Designing a minibinder against a PilT domain protein

The target is a PilT protein domain protein from Geobacteraceae, and the sequence used here may be just one domain of it.

Target sequence: MVSVDTNLVVRLLVNDDPAQTNKVAALFTAEKIFIAKTVVLETEWILRGVYNLDRNTTNSALRKLLSLEQVIVEDESILFDALDNHLQGVDFADALHLSSSHRAATFATFDAKFKSTAKKLSLKPTVITP

Starting minibinder, 79 residues: SRARRRLRRLRRRFEALLRLFPRAFGERNIPSIQIEVAAHIVLRAERLADRGDVARARRIGRRHRRQFRRKRRLFRALQ

In silico complex, binder last:
């Protein structure tokens, strides 16, 4: 089993360097691949911020990546919950933080838009202003 | 513009190829992800051409036409 960093994942998804992309694809064919939550978080930011992919495309690419047979992802149910909420309009980082916080009674933020969206979608834990 | 129309045609070709790749073998889902991402990058290049950034739009187009041909060859080899 091989854990991969964000640069390998981005190279694979975007395929903008064929030589390196082919090496990464060969690795994904030959090995079980572990992807950490922090790598998924960073990958979403890069796809959105650097490559200007829209929400639906970024969500679909991440969902399909994490669903590959050879891929084992850290906290799978938490990540797919975050992807579901991201598709509904929650920024991915916020969605992942909230999905990782189910042990807490509340989630505190200064972000009024995040609070409003989480309330509209009835997300748990309840998002509050401190 | 002529650049936008060529890019739109390329995007439609990626989208058509993507519909065929769901029939691909399970361990070969990576090409379908790459095709979906490529189609969206070409859509962004269509918007660049609309704003007058034709040089960047054409560079993206050339790169992605090559990628499209590689993916089409892969699909044909899997038939």
């Amino acid at each position: 089993m091989v854990s991969v960093d964000t640069n390998l994942v981005v190279r694979l998804l975007v395929n903008d360097d064929p030589a390196q992309t082919n090496k990464v694809a060969a690795l994904f064919t030959a090995e079980k691949i572990f992807i950490a939550k922090t790598v998924v978080l960073e990958t979403e930011w890069i796809l959105r911020g650097v490559y200007n992919l829209d929400r639906n495309t970024t969500n679909s690419a991440l969902r399909k990546l994490l669903s590959l047979e050879q891929v084992i992802v850290e906290d799978e149910s938490i990540l797919f919950d975050a992807l579901d909420n991201h598709l509904q309009g929650v920024d991915f980082a916020d969605a992942l933080h909230l999905s990782s916080s189910h042990r807490a009674a509340t989630f505190a933020t200064f972000d009024a838009k995040f609070k409003s969206t989480a309330k509209k979608l009835s997300l748990k834990p309840t998002v509050i202003t401190p | 513009s002529r650049a936008r129309r060529r890019l739109r045609r390329l995007r439609r070709r990626f989208e058509a190829l993507l519909r065929l790749f769901p029939r691909a073998f399970g361990e070969r889902n990576i090409p379908s992800i790459q095709i979906e991402v490529a189609a969206h990058i070409v859509l962004r290049a269509e918007r660049l051409a609309d704003r007058g950034d034709v040089a960047r739009a054409r560079r993206i187009g050339r790169r992605h036409r090559r990628q499209f041909r590689r993916k089409r060859r892969l699909f044909r080899a899997l038939q």

The site is largely helical, with a hydrophobic patch (target Leu12, Phe28, Ala61 and Leu68) beside polar residues such as Asn15, Asn52, Thr57 and Lys64. The binder meets it mainly through helix 2, helped by the preceding loop and helix 3. All structures and outcomes here are computed, so every statement about binding is a prediction, not a measurement.

1. The starting design is the current lead. E27V/V37K replaces a loop glutamate near the like-charged target Glu69 and a helix 2 valine that grazes target Leu13, Val14, Leu53 and Ala61. The variant is a far poorer predicted binder, with no reliable pose. Burying lysine among hydrophobic residues is a likely cost.

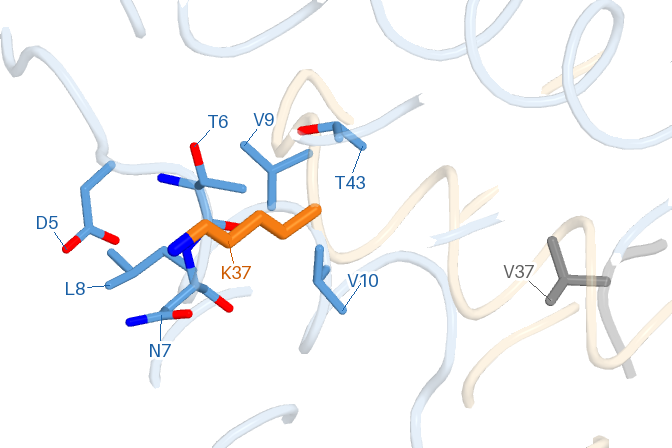
V37K overlaid on the earlier pose near target Asn7, Leu8, Val9 and Val10, with the old side chain gray, the new one orange and the target blue. Each close-up shows one of several predicted models, with close polar atoms joined by dashes; some don't hold up in repeat predictions, and the text doesn't count them.

2. H40Q/R70L changes binder His40, which lies against target Leu53 and hydrogen-bonds to Thr57 and the Asp54 backbone, and binder Arg70, which skims target Asn15 and Pro18. The modelled interface deteriorates sharply, leaving the binder's placement uncertain. Glutamine may not reproduce the ring's combination of packing and hydrogen bonding.

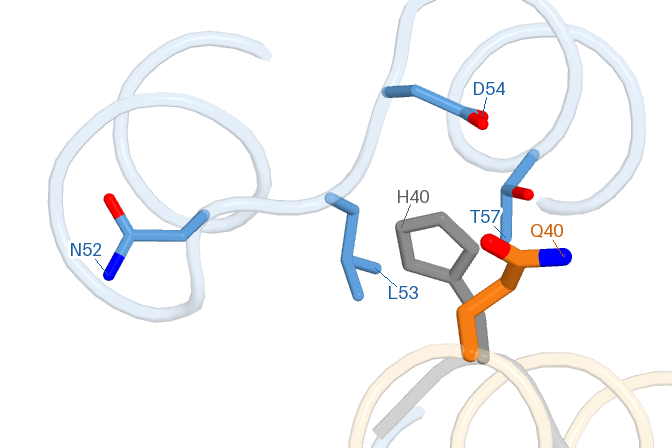
H40Q beside target Leu53, Asp54 and Thr57.

3. E27R/R70S reverses the charge near target Glu69 and shortens the arginine by target Asn15 and Pro18. The pair is predicted to impair binding severely, and no clear pose emerges. The old contacts do not explain this, since the reversal should relieve repulsion.

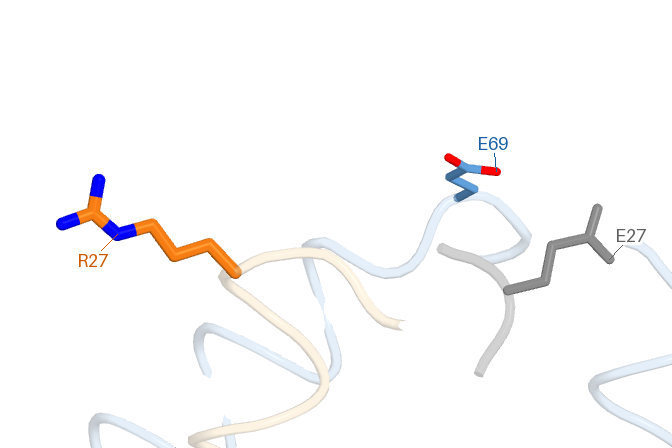
E27R overlaid on the earlier pose, with target Glu69.

4. E27D/I33M shortens the acid near target Glu69 and replaces the helix 2 isoleucine resting on target Ala61, Lys64 and Leu68. This step is predicted to destabilize the complex greatly. There is no dependable pose, but flexible methionine may fit the patch less well than branched isoleucine.

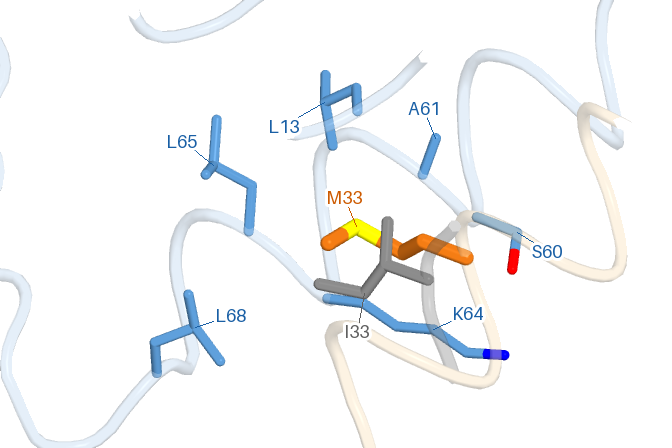
I33M among target Ala61, Lys64 and Leu68.

5. V37I/Q67L enlarges the valine loosely facing target Leu13, Val14, Leu53 and Ala61, and replaces the helix 3 glutamine against target Asn15. Predicted binding is essentially unchanged, so the current lead stays. Binder Ile37 packs against target Leu13, Leu53 and Ala61, while binder Leu67 still meets target Asn15. An extra methyl group apparently fits at position 37.

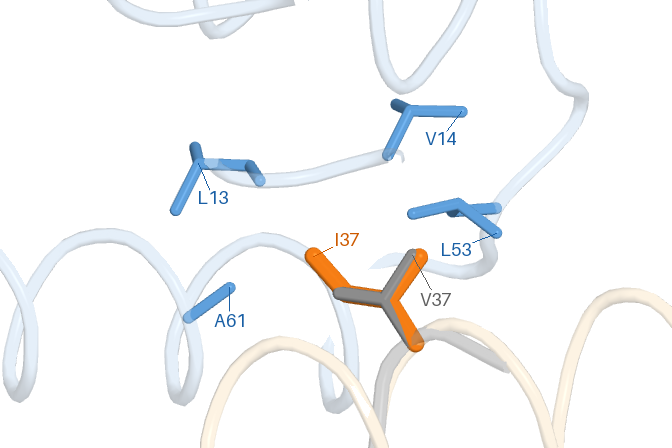
V37I with target Leu13, Val14, Leu53 and Ala61.

6. I33V/E36R trims the isoleucine on target Ala61, Lys64 and Leu68 and reverses the charge of binder Glu36, which hydrogen-bonds to target Ser60 and forms a salt bridge with Lys64. The result is a much poorer predicted binder that cannot be placed reliably. Arginine probably repels target Lys64, and valine may underfill the patch.

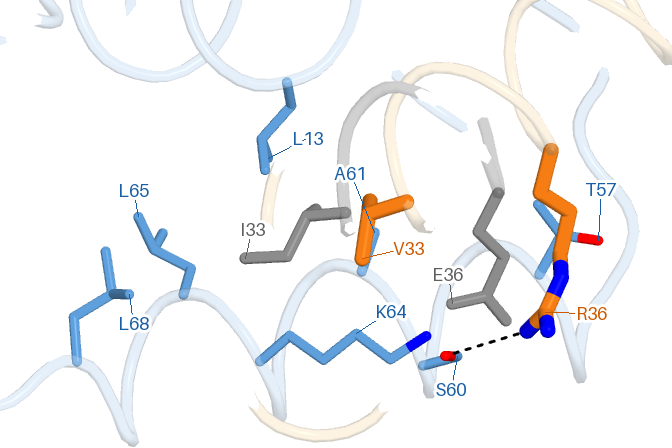
I33V/E36R facing target Ser60, Ala61, Lys64 and Leu68.

7. E36V/R63M removes the acid paired with target Ser60 and Lys64, along with a helix 3 arginine that brushes target Asp16. The modelled interface deteriorates, and the pose is uncertain. A plausible reason is that valine can make neither of the glutamate's polar interactions.

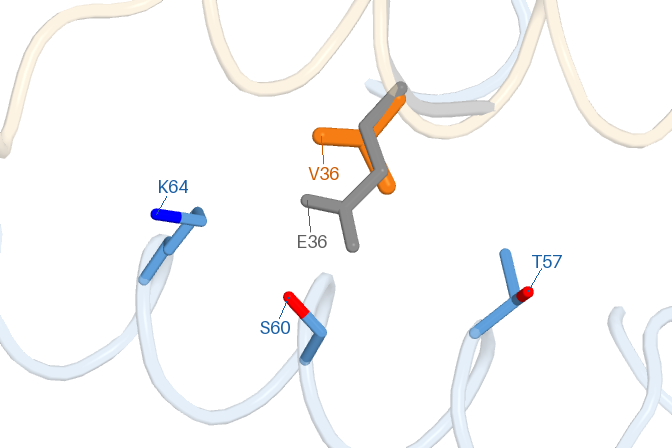
E36V near target Thr57, Ser60 and Lys64.

8. I30F/R63Y puts aromatic rings in place of the helix 2 isoleucine on target Leu12, Phe28 and Leu68 and the arginine by target Asp16. Together they are predicted to impair binding. Binder Phe30 trades target Leu68 for Ala25, while binder Tyr63 meets target Asp16 and Pro18 and hydrogen-bonds to the Asn15 backbone. Binder Arg28 and Ile33 also gain contacts, but Gln67 loses target Asn15. The rings may shift the fit in ways the added contacts cannot repay.

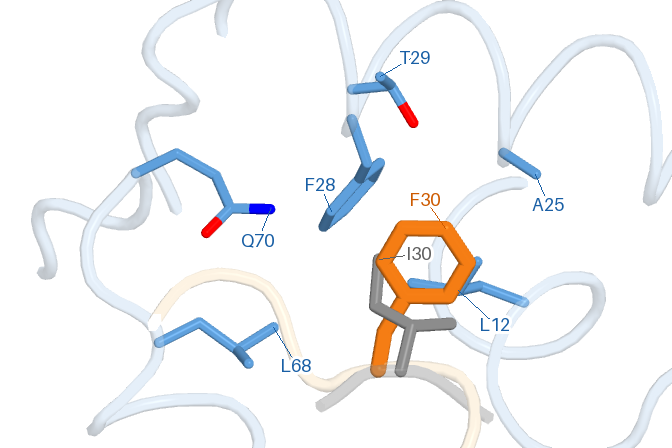
I30F with target Leu12, Ala25, Phe28 and Leu68.

9. Q34N/H40Q shortens binder Gln34, which hydrogen-bonds to the target Leu12 backbone and touches Asn15, and replaces the histidine bonded to target Asp54 and Thr57. The variant is a far poorer predicted binder, without a settled pose. Asparagine may fall short of the backbone, although H40Q could account for the loss by itself.

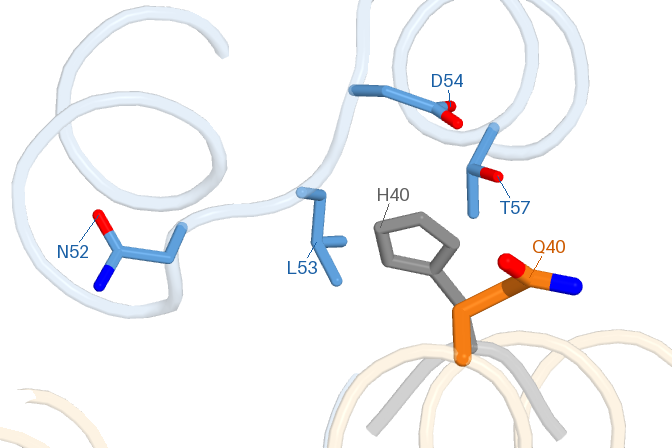
H40Q against target Asn52, Leu53, Asp54 and Thr57.

10. E36D/Q67K shortens the acid that reaches target Ser60 and Lys64 and puts lysine where glutamine meets target Asn15. The edits are predicted to destabilize the complex strongly, and the binder's position is unresolved. Since aspartate keeps the charge, reach may also matter at position 36.

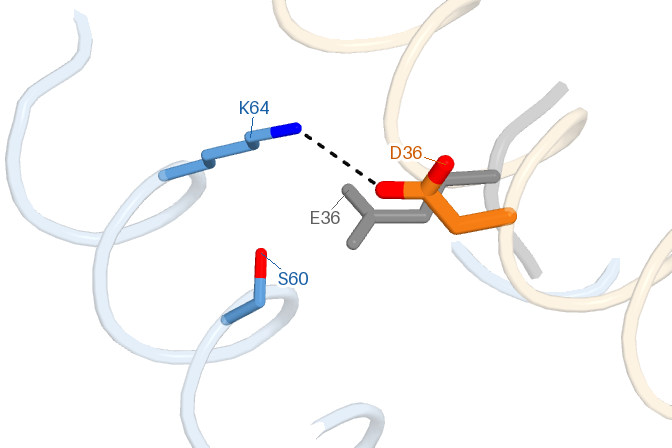
E36D with target Ser60 and Lys64.

11. Q34E/H40L changes the binder's hydrogen-bond partners for target Leu12, Asp54 and Thr57. The modelled interface deteriorates greatly, with no trustworthy pose. Lost hydrogen bonds are a likely cause: charged glutamate cannot donate one to a backbone carbonyl, and leucine's side chain forms none.

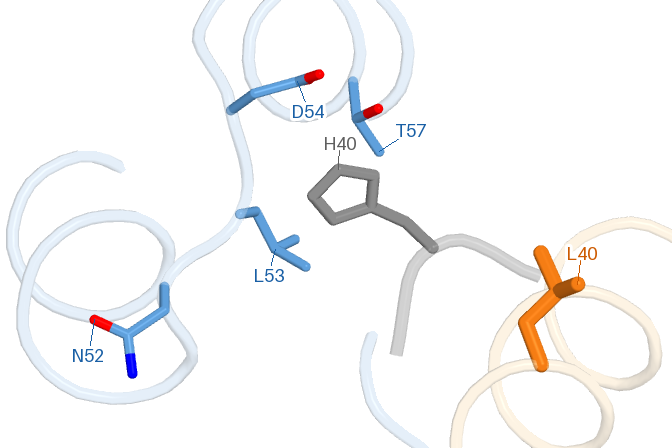
H40L overlaid on the earlier pose, by target Leu53, Asp54 and Thr57.

12. E27P/I33L replaces the loop acid near target Glu69 and the isoleucine on target Ala61, Lys64 and Leu68. This gives a poorer predicted binder whose placement is doubtful. Proline may constrain the loop, or leucine's different branching may suit the patch less well.

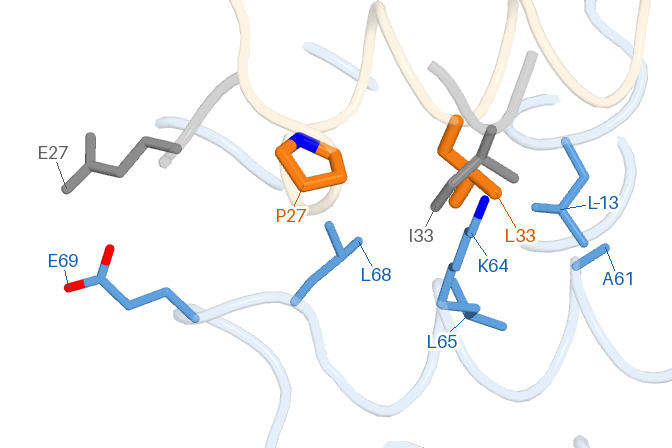
E27P/I33L near target Ala61, Lys64, Leu68 and Glu69.

13. I33D/R44S swaps that same isoleucine for an acid and shortens the helix 2 arginine lying against target Asn52. The step is predicted to impair binding heavily and yields no firm pose. Aspartate would probably pay a steep price for shedding water against a hydrophobic surface.

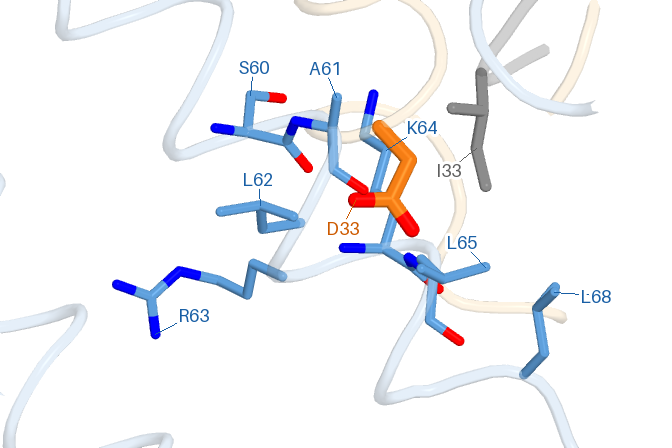
I33D overlaid on the earlier pose, among target Ala61, Lys64 and Leu68.

14. E27D/N29T edits the binder loop, where Glu27 lies near target Glu69 and Asn29 rests on target Leu68. The modelled interface improves, and this becomes the current lead. Binder Asp27 now contacts target Lys64, while target Leu68 is only grazed by binder Thr29 and loses its contact with binder Ile30. The shorter acid may escape repulsion, but neither edit is tested alone. E27D also appears in step 4, which casts suspicion on I33M there.

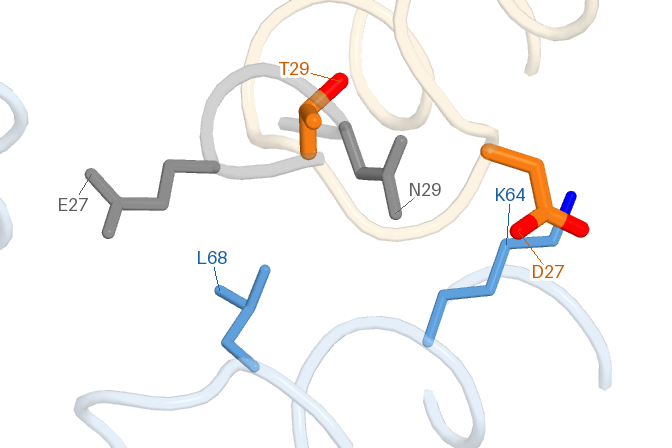
E27D/N29T with target Lys64 and Leu68, the old binder overlaid on the new pose.

15. I30L/I41R replaces two helix 2 isoleucines, the first on target Leu12 and Phe28, the second just reaching target Val14 and Leu53. The variant is a much poorer predicted binder than the current lead. Binder Leu30 loses target Phe28, while binder Arg41 lies against target Val14 and Tyr51 and forms a salt bridge with Asp16. That bridge probably cannot offset lost packing and a charge in hydrophobic surroundings.

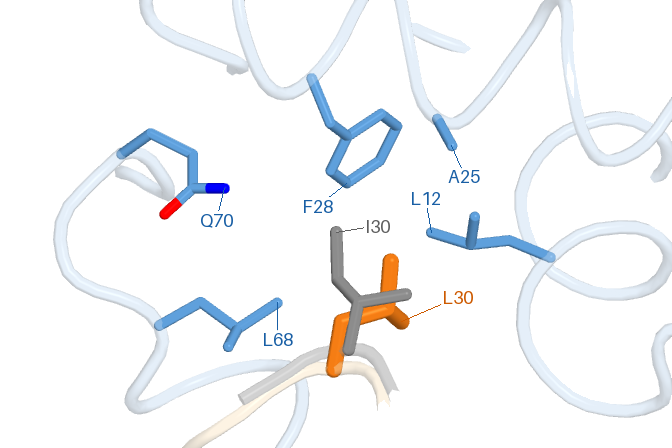
I30L beside target Leu12, Phe28 and Leu68.

16. R63P/F75Y alters helix 3, where Arg63 lightly touches target Asp16 and Phe75 has no lasting target contact. The pair is predicted to stabilize the complex and is carried forward. Binder Pro63 settles against target Asp16 and binder His64 against target Val14, though binder Arg44 loses a hydrogen bond to the target Asn52 backbone. Proline often bends helices and might adjust this one usefully. Binder Tyr75 still makes no steady contact, so its role is unclear.

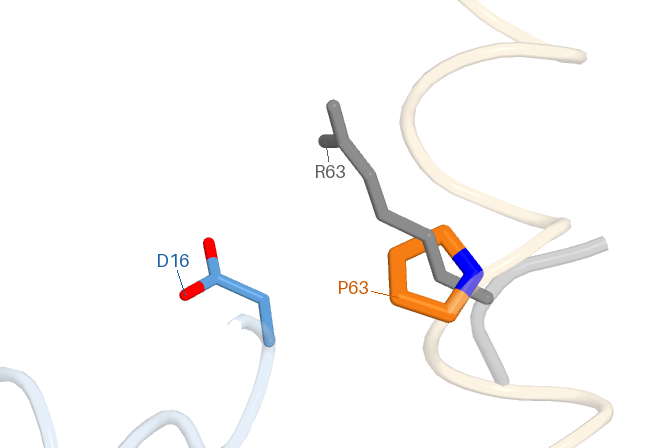
R63P next to target Asp16.

17. I33Y/V37W enlarges the isoleucine on target Ala61, Lys64 and Leu68 and the valine now against target Leu13. The modelled interface deteriorates severely, and no convincing pose remains. The rings are probably too bulky for this closely fitted face of helix 2.

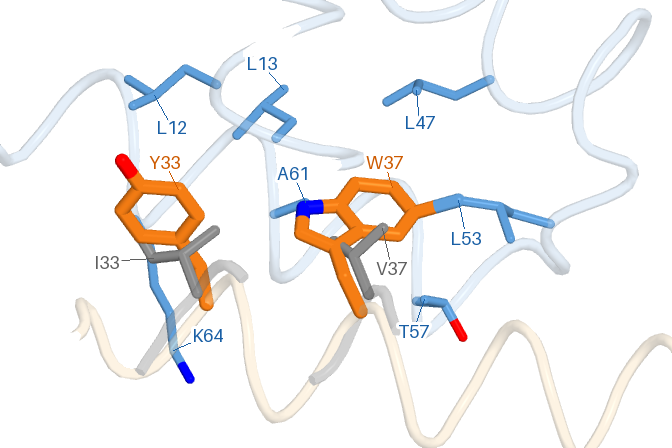
I33Y/V37W among target Leu13, Leu53, Ala61 and Lys64.

18. R56Y/K71M changes two helix 3 residues: Arg56, with no consistent target contact, and Lys71, which skims target Asn15. The result is a better predicted binder and becomes the current lead. Binder Tyr56 hydrogen-bonds to target Asn52 and the Tyr51 backbone, while binder Met71 stays marginal. Binder Ile30 regains target Leu68, binder Gln34 hydrogen-bonds to target Asn15, and binder Ile41 meets target Tyr51, although binder Asp27, Arg28 and His64 lose contacts. The tyrosine plausibly anchors the edge of the site, but its effect is not isolated.

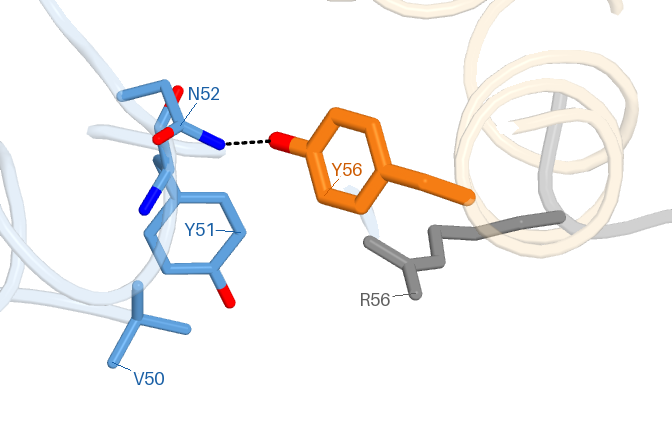
R56Y with target Val50, Tyr51 and Asn52.

19. R44N/Q67K replaces the arginine that lies along target Asn52 and again bonds to its backbone, and the glutamine on target Asn15. The edits are predicted to impair binding and are not kept. Binder Asn44 retains the hydrogen bond without the packing, and binder Lys67 bonds to the target Val14 backbone and forms a salt bridge with Asp16. Meanwhile binder Gln34 loses its hydrogen bond to target Asn15, and binder Ile41 and Leu48 leave target Val14 and Asn52, respectively. These losses seem to outweigh the gains.

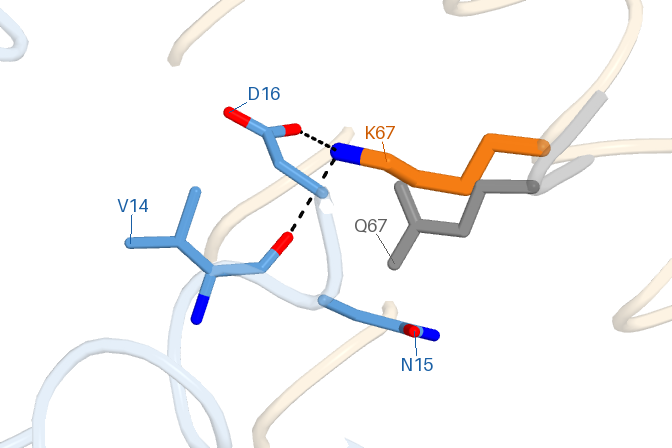
Q67K beside target Val14, Asn15 and Asp16.

The best design comes from step 18. It carries E27D/N29T/R56Y/R63P/K71M/F75Y and is a far better predicted binder than the start, with a confidently modelled interface.

Final sequence: SRARRRLRRLRRRFEALLRLFPRAFGDRTIPSIQIEVAAHIVLRAERLADRGDVAYARRIGRPHRRQFRRMRRLYRALQ

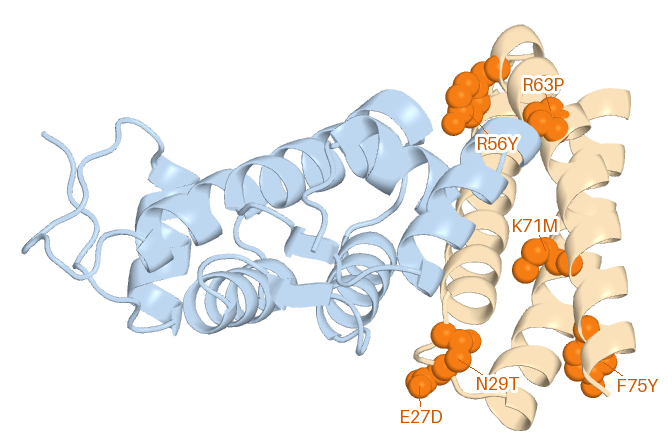
The final complex, with the target pale blue, the binder pale orange and side chains that differ from the start as orange spheres.

Because the edits come in pairs, preferences at single positions are inferences. The predictions favor keeping the contact face of helix 2 intact. Binder Ile30 and Ile33 supply branched hydrophobic side chains for target Leu12, Phe28, Ala61 and Leu68, binder Ile41 covers target Val14 and Tyr51, and position 37 suits valine or isoleucine. Among the polar positions, they favor glutamine at 34 for the target Leu12 backbone and Asn15, glutamate at 36 for target Ser60 and Lys64, histidine at 40 for target Thr57, and arginine at 44 for target Asn52.

The predicted gains lie around this core, in the loop with Asp27 and Thr29, and in helix 3 with Pro63 plus Tyr75 and Tyr56 plus Met71, while binder Gln67 and Arg70 hold target Asn15. The predictions argue against charges or large rings at the hydrophobic positions of helix 2, shorter hydrogen-bonding side chains on that helix, and new salt bridges that come at the expense of existing packing.